# Side-chain changes in a minibinder against a DALR anticodon binding domain-containing protein

The site on this DALR anticodon binding domain-containing protein is a mostly helical surface where aromatic and aliphatic side chains lie among a few polar and acidic ones. A binder has to fit this uneven surface and offset the cost of displacing water from any polar group it covers.

Target sequence: MLSKAPQGQLLLDLADSMSTKGTKSGTFVMYNCARLATLFEGYQRGVDQGLYPTFPPVSSLDFSLLREEGEWLLLFNSVLPFPDLLSQTTALDAARTEMVCKFLVQLSMDFSSYYNRVHILGEPRPHLFGQMFARLQLLRAVQEVLHAGLATLGLPPLSYL

Starting binder, 76 residues: EEEEEEEEELRKLFRELRRIIKEKIKKGEDKKDLNYPALLLLIAYLTKDPEEKKEVIEKAKERIEEIKKKIKKKKQ

Predicted structure:
């Protein structure tokens, strides 16, 4: 039995399991992880091109600029369930696996809806950077929650398309 | 051991914030004052650097305590 083939088959099996009650749900989660990676690559390219400033310290960010309903939905769906749902002390059983899968699908749906409507990397004007940075920090946190949830399921983090 | 105590404190802060969120939802109150501590707690949970994590946890605690004091004043 080759370790390479079992790992690849495990990833496909988990993705299929996540989509058991909904078509391609596991693929949808992974797709949105890739969209987030692309977003941060786009930000870094903007910094490299001199369009955007480098990312400021967290203490300087103004999160009151997060006023969209989609931004609040992302925060509350990430904050409310995350630490208790993704307990760090126990192995997953089937019930917890289903709960983690449902959590990741819901978060991915909320991100996708938000990302389709909001331009995160906008015009490189100084008065717009504060909101851009607050949004980028929110979405970095969303990305890390998605990665942590996938890691709990034994899946590697996704960092590319 | 210190990391375990820090994680338990962070979990307590998450539970406390969730309780406040649920009460504001039941009362139909605005939740805007909760966005800053909510994001701070999420950042603290995800931060790998121990010193940054401690700093963010303390900031989150301060913001949550401010919110609790405001709720207490309104009830009086």
């Amino acid at each position: 039995m080759l370790s390479k083939a079992p790992q690849g088959q495990l990833l496909l099996d988990l993705a299929d399991s996540m989509s058991t009650k909904g078509t391609k749900s596991g693929t949808f989660v992974m797709y949105n992880c890739a969209r987030l990676a692309t977003l941060f690559e786009g930000y870094q390219r903007g910094v490299d091109q001199g369009l955007y400033p480098t990312f400021p310290p967290v203490s300087s960010l103004d999160f009151s600029l997060l006023r969209e309903e989609g931004e609040w939905l992302l925060l509350f769906n990430s904050v409310l369930p995350f630490p208790d749902l993704l307990s760090q002390t126990t192995a997953l059983d089937a019930a917890r696996t289903e709960m983690v899968c449902k959590f990741l699908v819901q978060l991915s749906m909320d991100f996708s809806s938000y990302y389709n409507r909001v331009h995160i990397l906008g015009e490189p004007r100084p008065h717009l950077f504060g909101q851009m940075f607050a949004r980028l920090q929110l979405l970095r946190a969303v990305q890390e929650v998605l990665h942590a949830g996938l890691a709990t399921l034994g899946l590697p983090p996704l960092s590319y398309l | 051991e210190e990391e375990e105590e820090e994680e338990e404190e962070l979990r307590k802060l998450f539970r406390e914030l969730r309780r406040i969120i649920k009460e504001k939802i039941k009362k139909g109150e605005d939740k805007k004052d909760l966005n800053y501590p909510a994001l701070l707690l999420l950042i603290a949970y995800l931060t790998k650097d121990p010193e940054e994590k401690k700093e963010v946890i303390e900031k989150a605690k301060e913001r949550i305590e401010e919110i609790k004091k405001k709720i207490k004043k309104k009830k009086q």

All structures and binding effects here come from computational prediction, not measurement. Each candidate makes one change to the incumbent, the best binder so far.

## Asn35Asp

Asn35, on the binder's second helix, rests against target Trp72. With aspartate, predicted affinity is essentially unchanged. The Trp72 contact remains, suggesting that a charge is tolerated here.

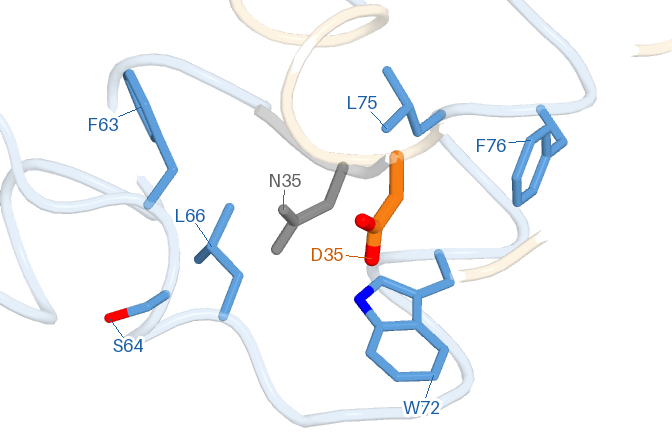
Asn35Asp near target Trp72 and Leu75, with the old side chain gray, the new one orange and target residues blue. Here and below, any dashes link polar atoms that lie close in one sampled model; the discussion ignores those that don't recur across predictions.

## Asn35Val

The next candidate replaces the same amide beside Trp72 with a small, branched hydrocarbon. The prediction is again level. Valine touches target Leu75 as well as Trp72, to no evident benefit.

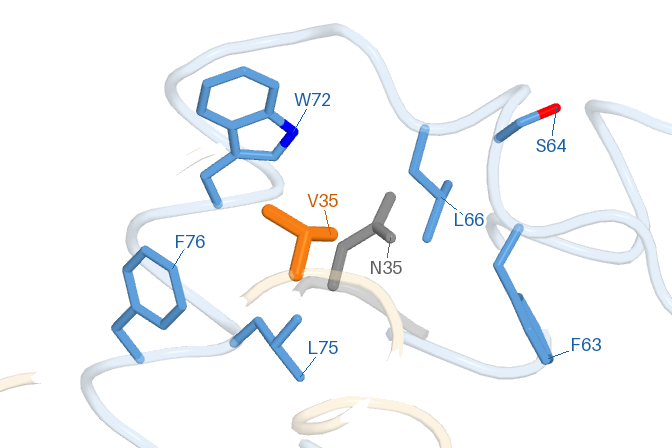
Asn35Val with target Trp72, Leu75 and Phe76.

## Asn35Phe

An aromatic ring now takes the place of Asn35 against Trp72. This yields neither a predicted gain nor a loss, although phenylalanine reaches target Leu66, Trp72, Leu75 and Phe76. Position 35 seems largely indifferent to side-chain chemistry, and asparagine stays.

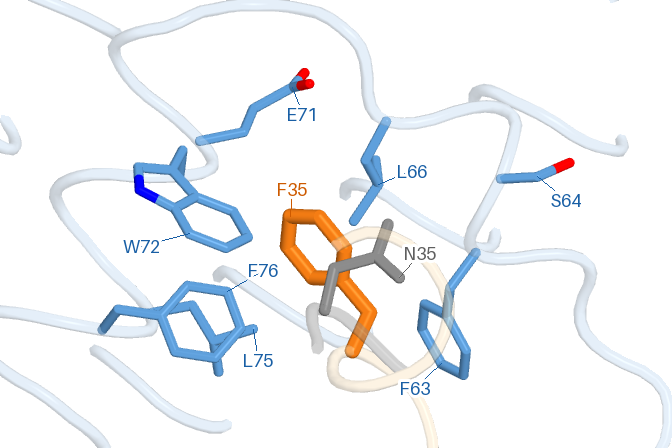
Asn35Phe with target Leu66, Trp72, Leu75 and Phe76.

## Leu39Asp

One helical turn along, binder Leu39 sits among target Phe63, Leu75 and Leu138. Aspartate comes out behind in the prediction. The candidate cannot be placed reliably on the target, probably because these nonpolar neighbors offer a carboxylate nothing in exchange for its water.

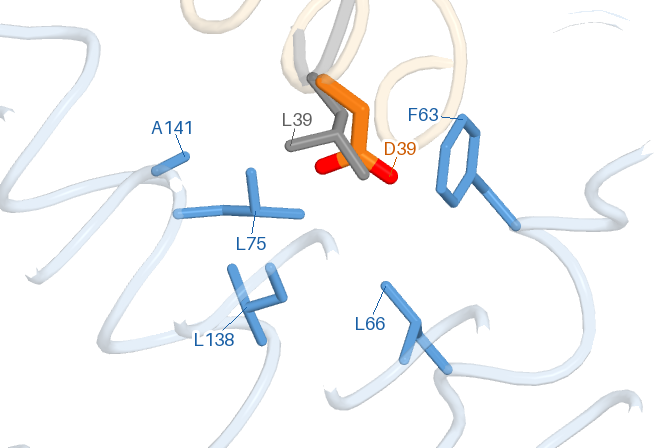
Leu39Asp laid onto the earlier design's pose, with target Phe63, Leu75 and Leu138.

## Tyr45Asp

Tyr45, farther along the second helix, lies against target Phe82 and Pro83. Substituting aspartate brings a predicted loss. The binding geometry becomes uncertain, and a short, charged group is likely a poor substitute for a broad face over two nonpolar rings.

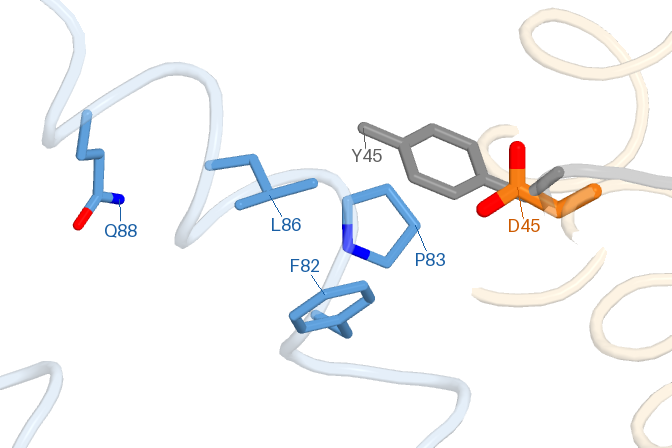
Tyr45Asp with target Phe82 and Pro83.

## Glu52Lys

Glu52, on the binder's third helix, only grazes target Val58. Reversing its charge leaves predicted affinity about where it was. Lysine makes no consistent target contact, as befits a peripheral position, and the starting design remains the incumbent.

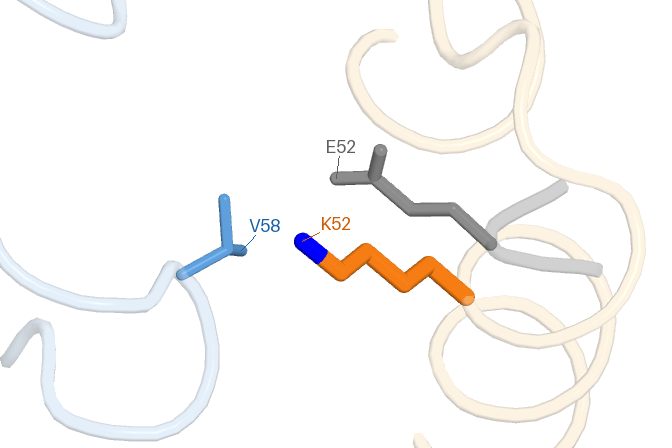
Glu52Lys near target Val58.

## Tyr36His

Tyr36, on the second helix, contacts target Phe63. Histidine gives a large predicted gain, and this candidate becomes the incumbent. His36 keeps the Phe63 contact, while binder Ile21 gains target Leu80 and binder Leu42 gains target Phe82. The smaller ring may let the binder settle more closely, though the contacts do not establish why the effect is so large.

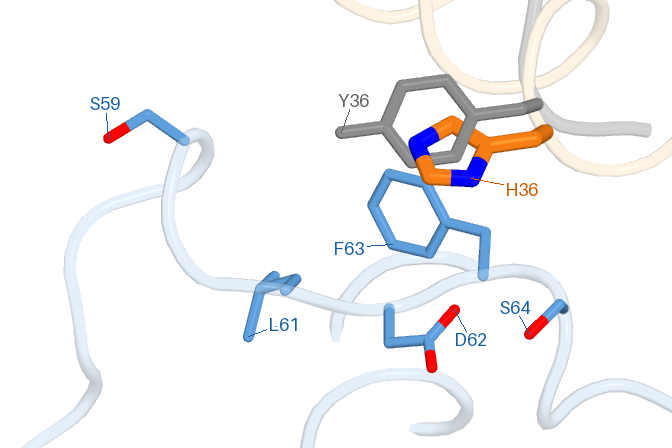
Tyr36His with target Asp62, Phe63 and Ser64.

## Lys31Arg

Lys31, in the loop before the binder's second helix, leans on target Trp72. Arginine makes no appreciable difference to the prediction and is not retained. It has no stable target contact, and binder Ile21 loses Leu80, so neither lost contact appears essential.

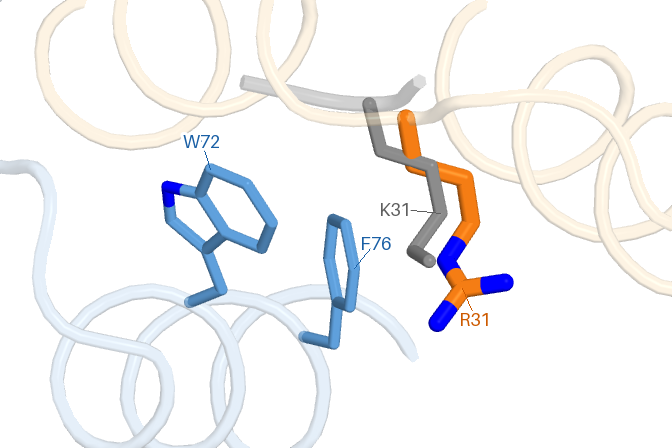
Lys31Arg with target Trp72 and Phe76.

## Ile21Tyr

Ile21, on the binder's first helix, touches target Phe76 and Leu80. With tyrosine, predicted affinity falls sharply. The ring meets Trp72 instead and the binder shifts. Its Arg11, Phe14 and Leu17 gain contacts, but Phe14 leaves target Pro83 and Arg18 loses hydrogen bonds to the backbone of target Val79 and Leu80. Tyrosine is probably too bulky for the original arrangement.

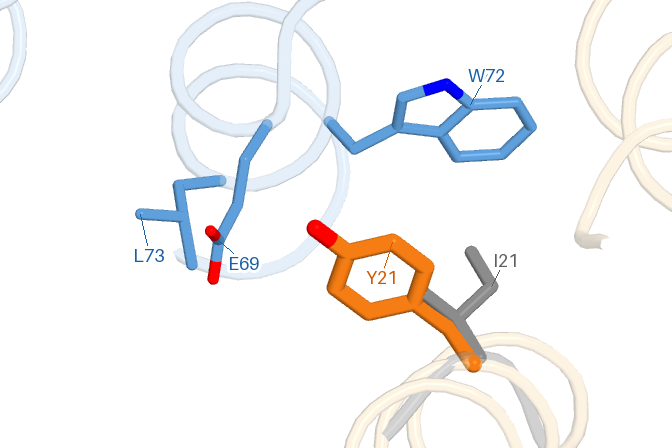
Ile21Tyr with target Glu69, Trp72 and Leu73, the old binder laid onto the new pose.

## Leu40Ile

In the incumbent, second-helix Leu40 also touches target Phe63. Its isomer isoleucine comes out far behind in the prediction. The Phe63 contact survives and binder Ile21 loses Leu80, which hardly explains a drop of this size. Branching next to the backbone may disturb the helix or its packing.

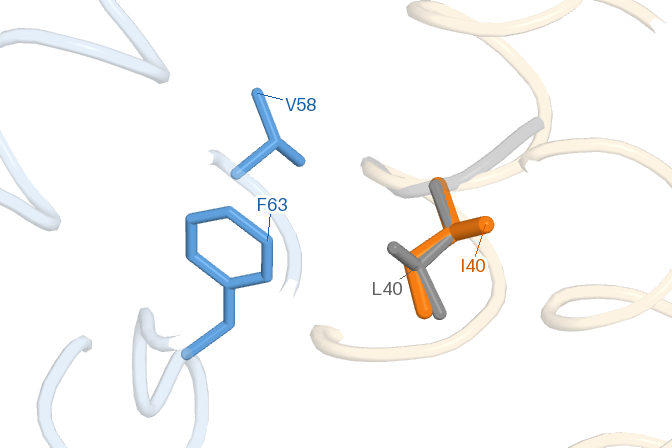
Leu40Ile with target Val58 and Phe63.

## Ala38Glu

Ala38, on the second helix, lightly brushes target Leu75 and Val79. Glutamate produces a predicted loss. It presses against Leu75, Val79 and Leu80, placing a charge on nonpolar surface, and the first helix rearranges its contacts. Binder Phe14 and Leu17 gain Leu80, while Arg18 loses its backbone hydrogen bonds and cedes its salt bridge with target Asp84 to binder Arg15. Both size and charge may be at fault.

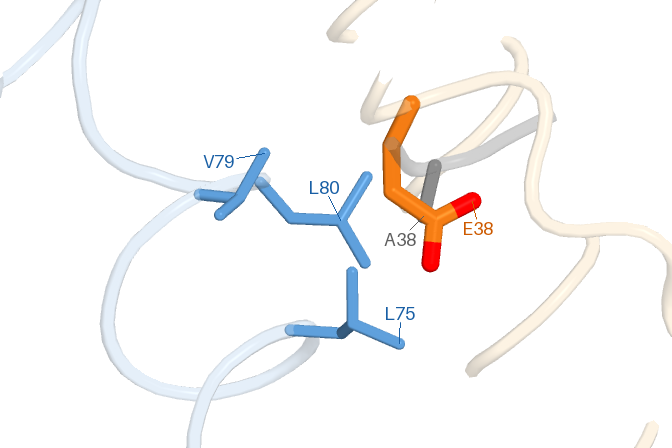
Ala38Glu with target Leu75, Val79 and Leu80.

## Leu39Gln

This candidate puts a neutral amide in place of binder Leu39, amid target Phe63, Leu75 and Leu138. The predicted loss is large, and no dependable binding geometry emerges. Together with the aspartate result, this suggests that the pocket penalizes polarity even without a charge.

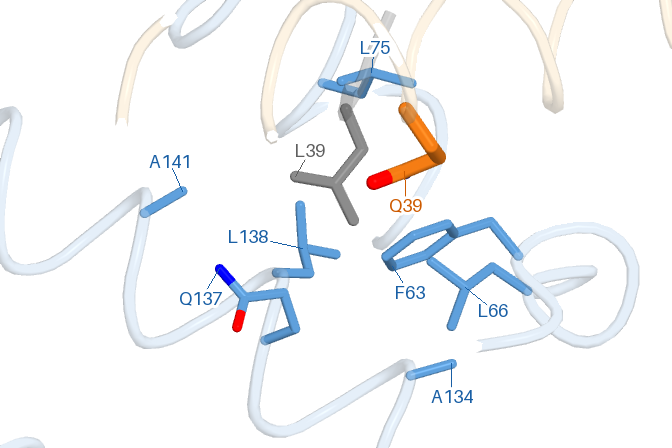
Leu39Gln with target Phe63, Leu75 and Leu138.

## Leu39Met

Methionine offers the same three target residues an unbranched, sulfur-containing chain. Predicted affinity rises, and the change joins Tyr36His in the incumbent. Met39 keeps leucine's partners and adds target Leu66 and Gln137. Binder His36 gains a hydrogen bond to the Phe63 backbone, while Leu40 loses contact with that residue. A longer, flexible, nonpolar chain apparently fills the pocket more completely.

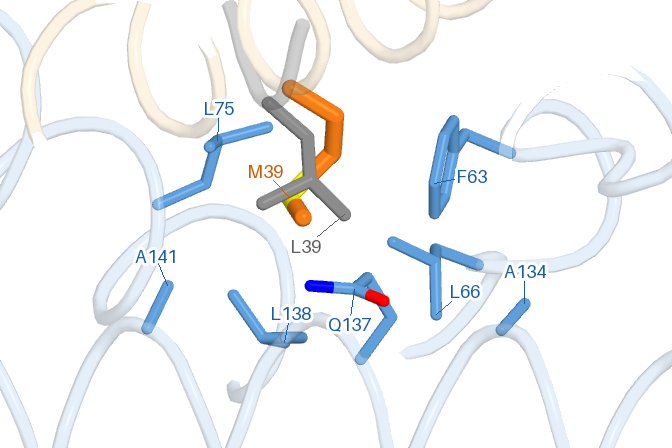
Leu39Met with target Phe63, Leu66, Leu75, Gln137 and Leu138.

## Leu46Met

Leu46, late in the second helix, contacts target Ala141, Glu144 and Val145. Here methionine comes out behind in the prediction. It retains Ala141 and Glu144 but not Val145. Leucine's compact, branched shape may suit this patch better, though the lost contact alone need not be the cause.

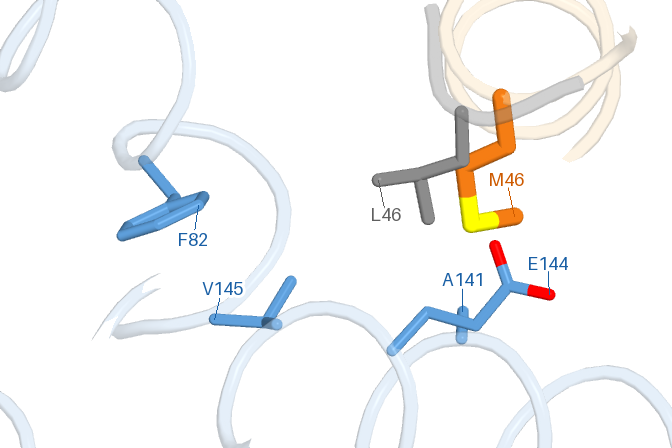
Leu46Met with target Ala141, Glu144 and Val145.

## Lys31Pro

Proline is substituted for the binder's loop lysine beside target Trp72. Predicted affinity falls. Pro31 still touches Trp72, binder Ile21 gains that ring, and binder Lys32 reaches target Arg67. Since arginine was tolerated without the Trp72 contact, the likelier cause is proline's constraint on the loop backbone.

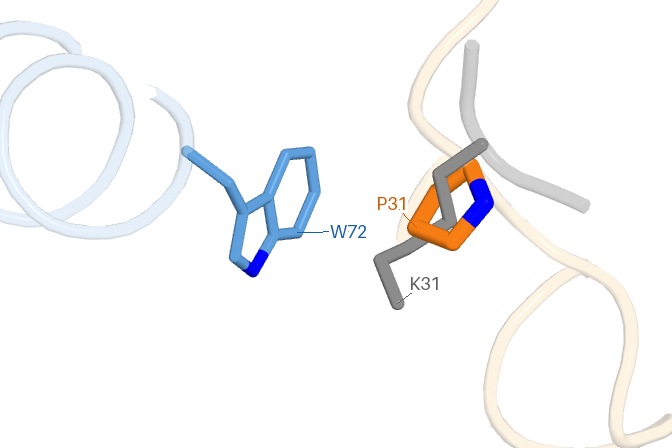
Lys31Pro with target Trp72.

## Met39Glu

Binder Met39 spans target Phe63, Leu66, Leu75, Gln137 and Leu138. Exchanging it for glutamate causes a large predicted loss. Glu39 hydrogen-bonds to the Leu138 backbone but gives up Leu66 and Gln137. Elsewhere, binder Glu55 hydrogen-bonds to target Ser59, Leu40 regains Phe63 and Leu46 loses Val145. The new bonds probably cannot repay the burial of a charge, consistent with the other polar residues tried here.

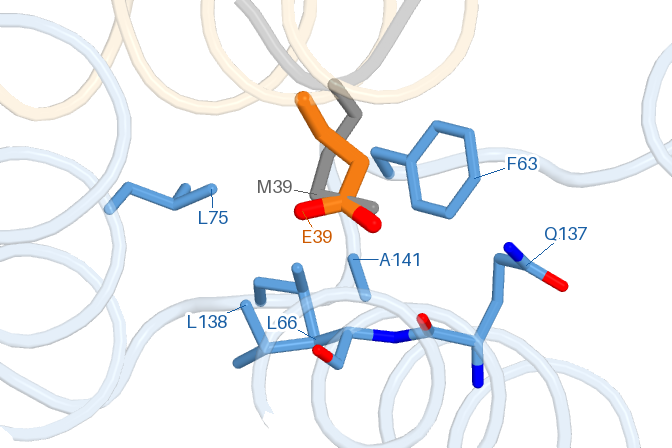
Met39Glu with target Phe63, Leu75 and Leu138.

## Leu42Val

In the incumbent, second-helix Leu42 sits against target Val79 and Ala141. The shorter valine comes out ahead in the prediction and is carried forward. It keeps Val79 and trades Ala141 for Leu80, while binder Asn35 loses target Leu75 and Leu46 loses Val145. With no net addition of contacts, the gain may reflect relief of crowding.

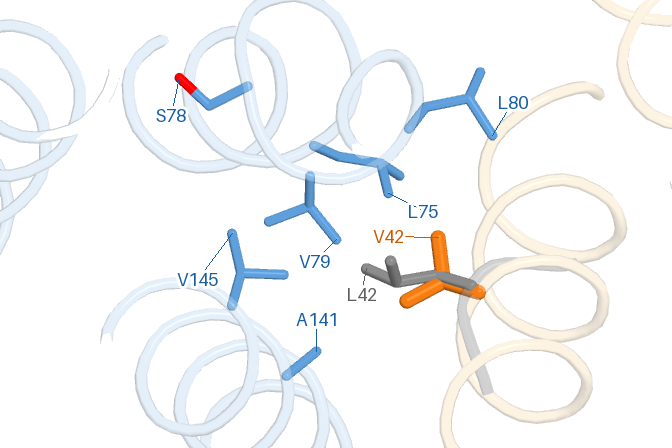
Leu42Val with target Val79, Leu80 and Ala141.

## Leu34Ile

Leu34, near the start of the second helix, touches target Phe76. Isoleucine brings a predicted loss, so the incumbent stands. The Phe76 contact persists, but binder Leu17 loses target Leu80. As at position 40, branching near the backbone may unsettle the packing.

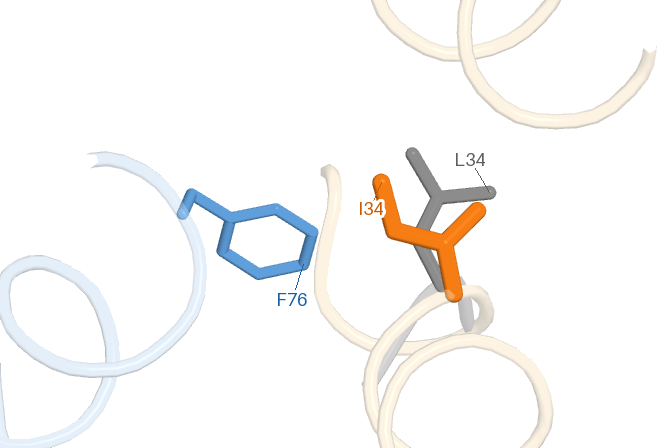
Leu34Ile with target Phe76.

## The resulting design

The best design combines Tyr36His, Leu39Met and Leu42Val. It comes out far ahead of the starting binder in the prediction, with a confidently modelled interface.

Final binder: EEEEEEEEELRKLFRELRRIIKEKIKKGEDKKDLNHPAMLLVIAYLTKDPEEKKEVIEKAKERIEEIKKKIKKKKQ

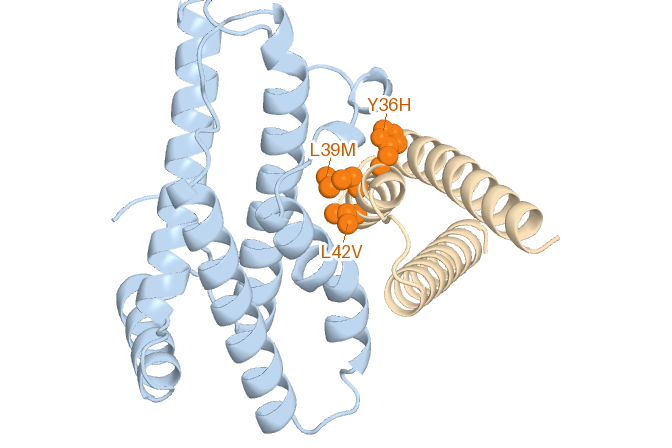
The final complex, with the target pale blue, the binder pale orange and side chains that differ from the start as orange spheres.

## What the predictions favor

The binder's second helix carries most of the interface. Position 39 favors a nonpolar chain, methionine over leucine, in the pocket lined by target Phe63, Leu66, Leu75, Gln137 and Leu138. Histidine is preferred to tyrosine at 36, where it meets target Asp62 and Phe63 and hydrogen-bonds to the latter's backbone. Small nonpolar residues suit 38 and 42, facing target Leu75, Val79 and Leu80. Tyr45 over target Phe82 and Pro83 is worth keeping, as are the leucines at 34, 40 and 46.

On the first helix, the predictions favor the compact Ile21 against target Phe76. Binder Phe14 and Leu17 cover target Leu80, Arg18 pairs with target Asp84, and second-helix Ile43 contacts target Val58, Phe63 and Gln137, although these four positions were not varied. Positions 35 and 52 tolerate the changes tried.

The changes to avoid are polar or charged groups at 39, acids at 38 and 45, a bulky ring at 21, proline at 31, isoleucine at 34 or 40, and methionine at 46. Overall, predicted affinity appears to depend more on well-fitted, mostly nonpolar side chains than on added contacts.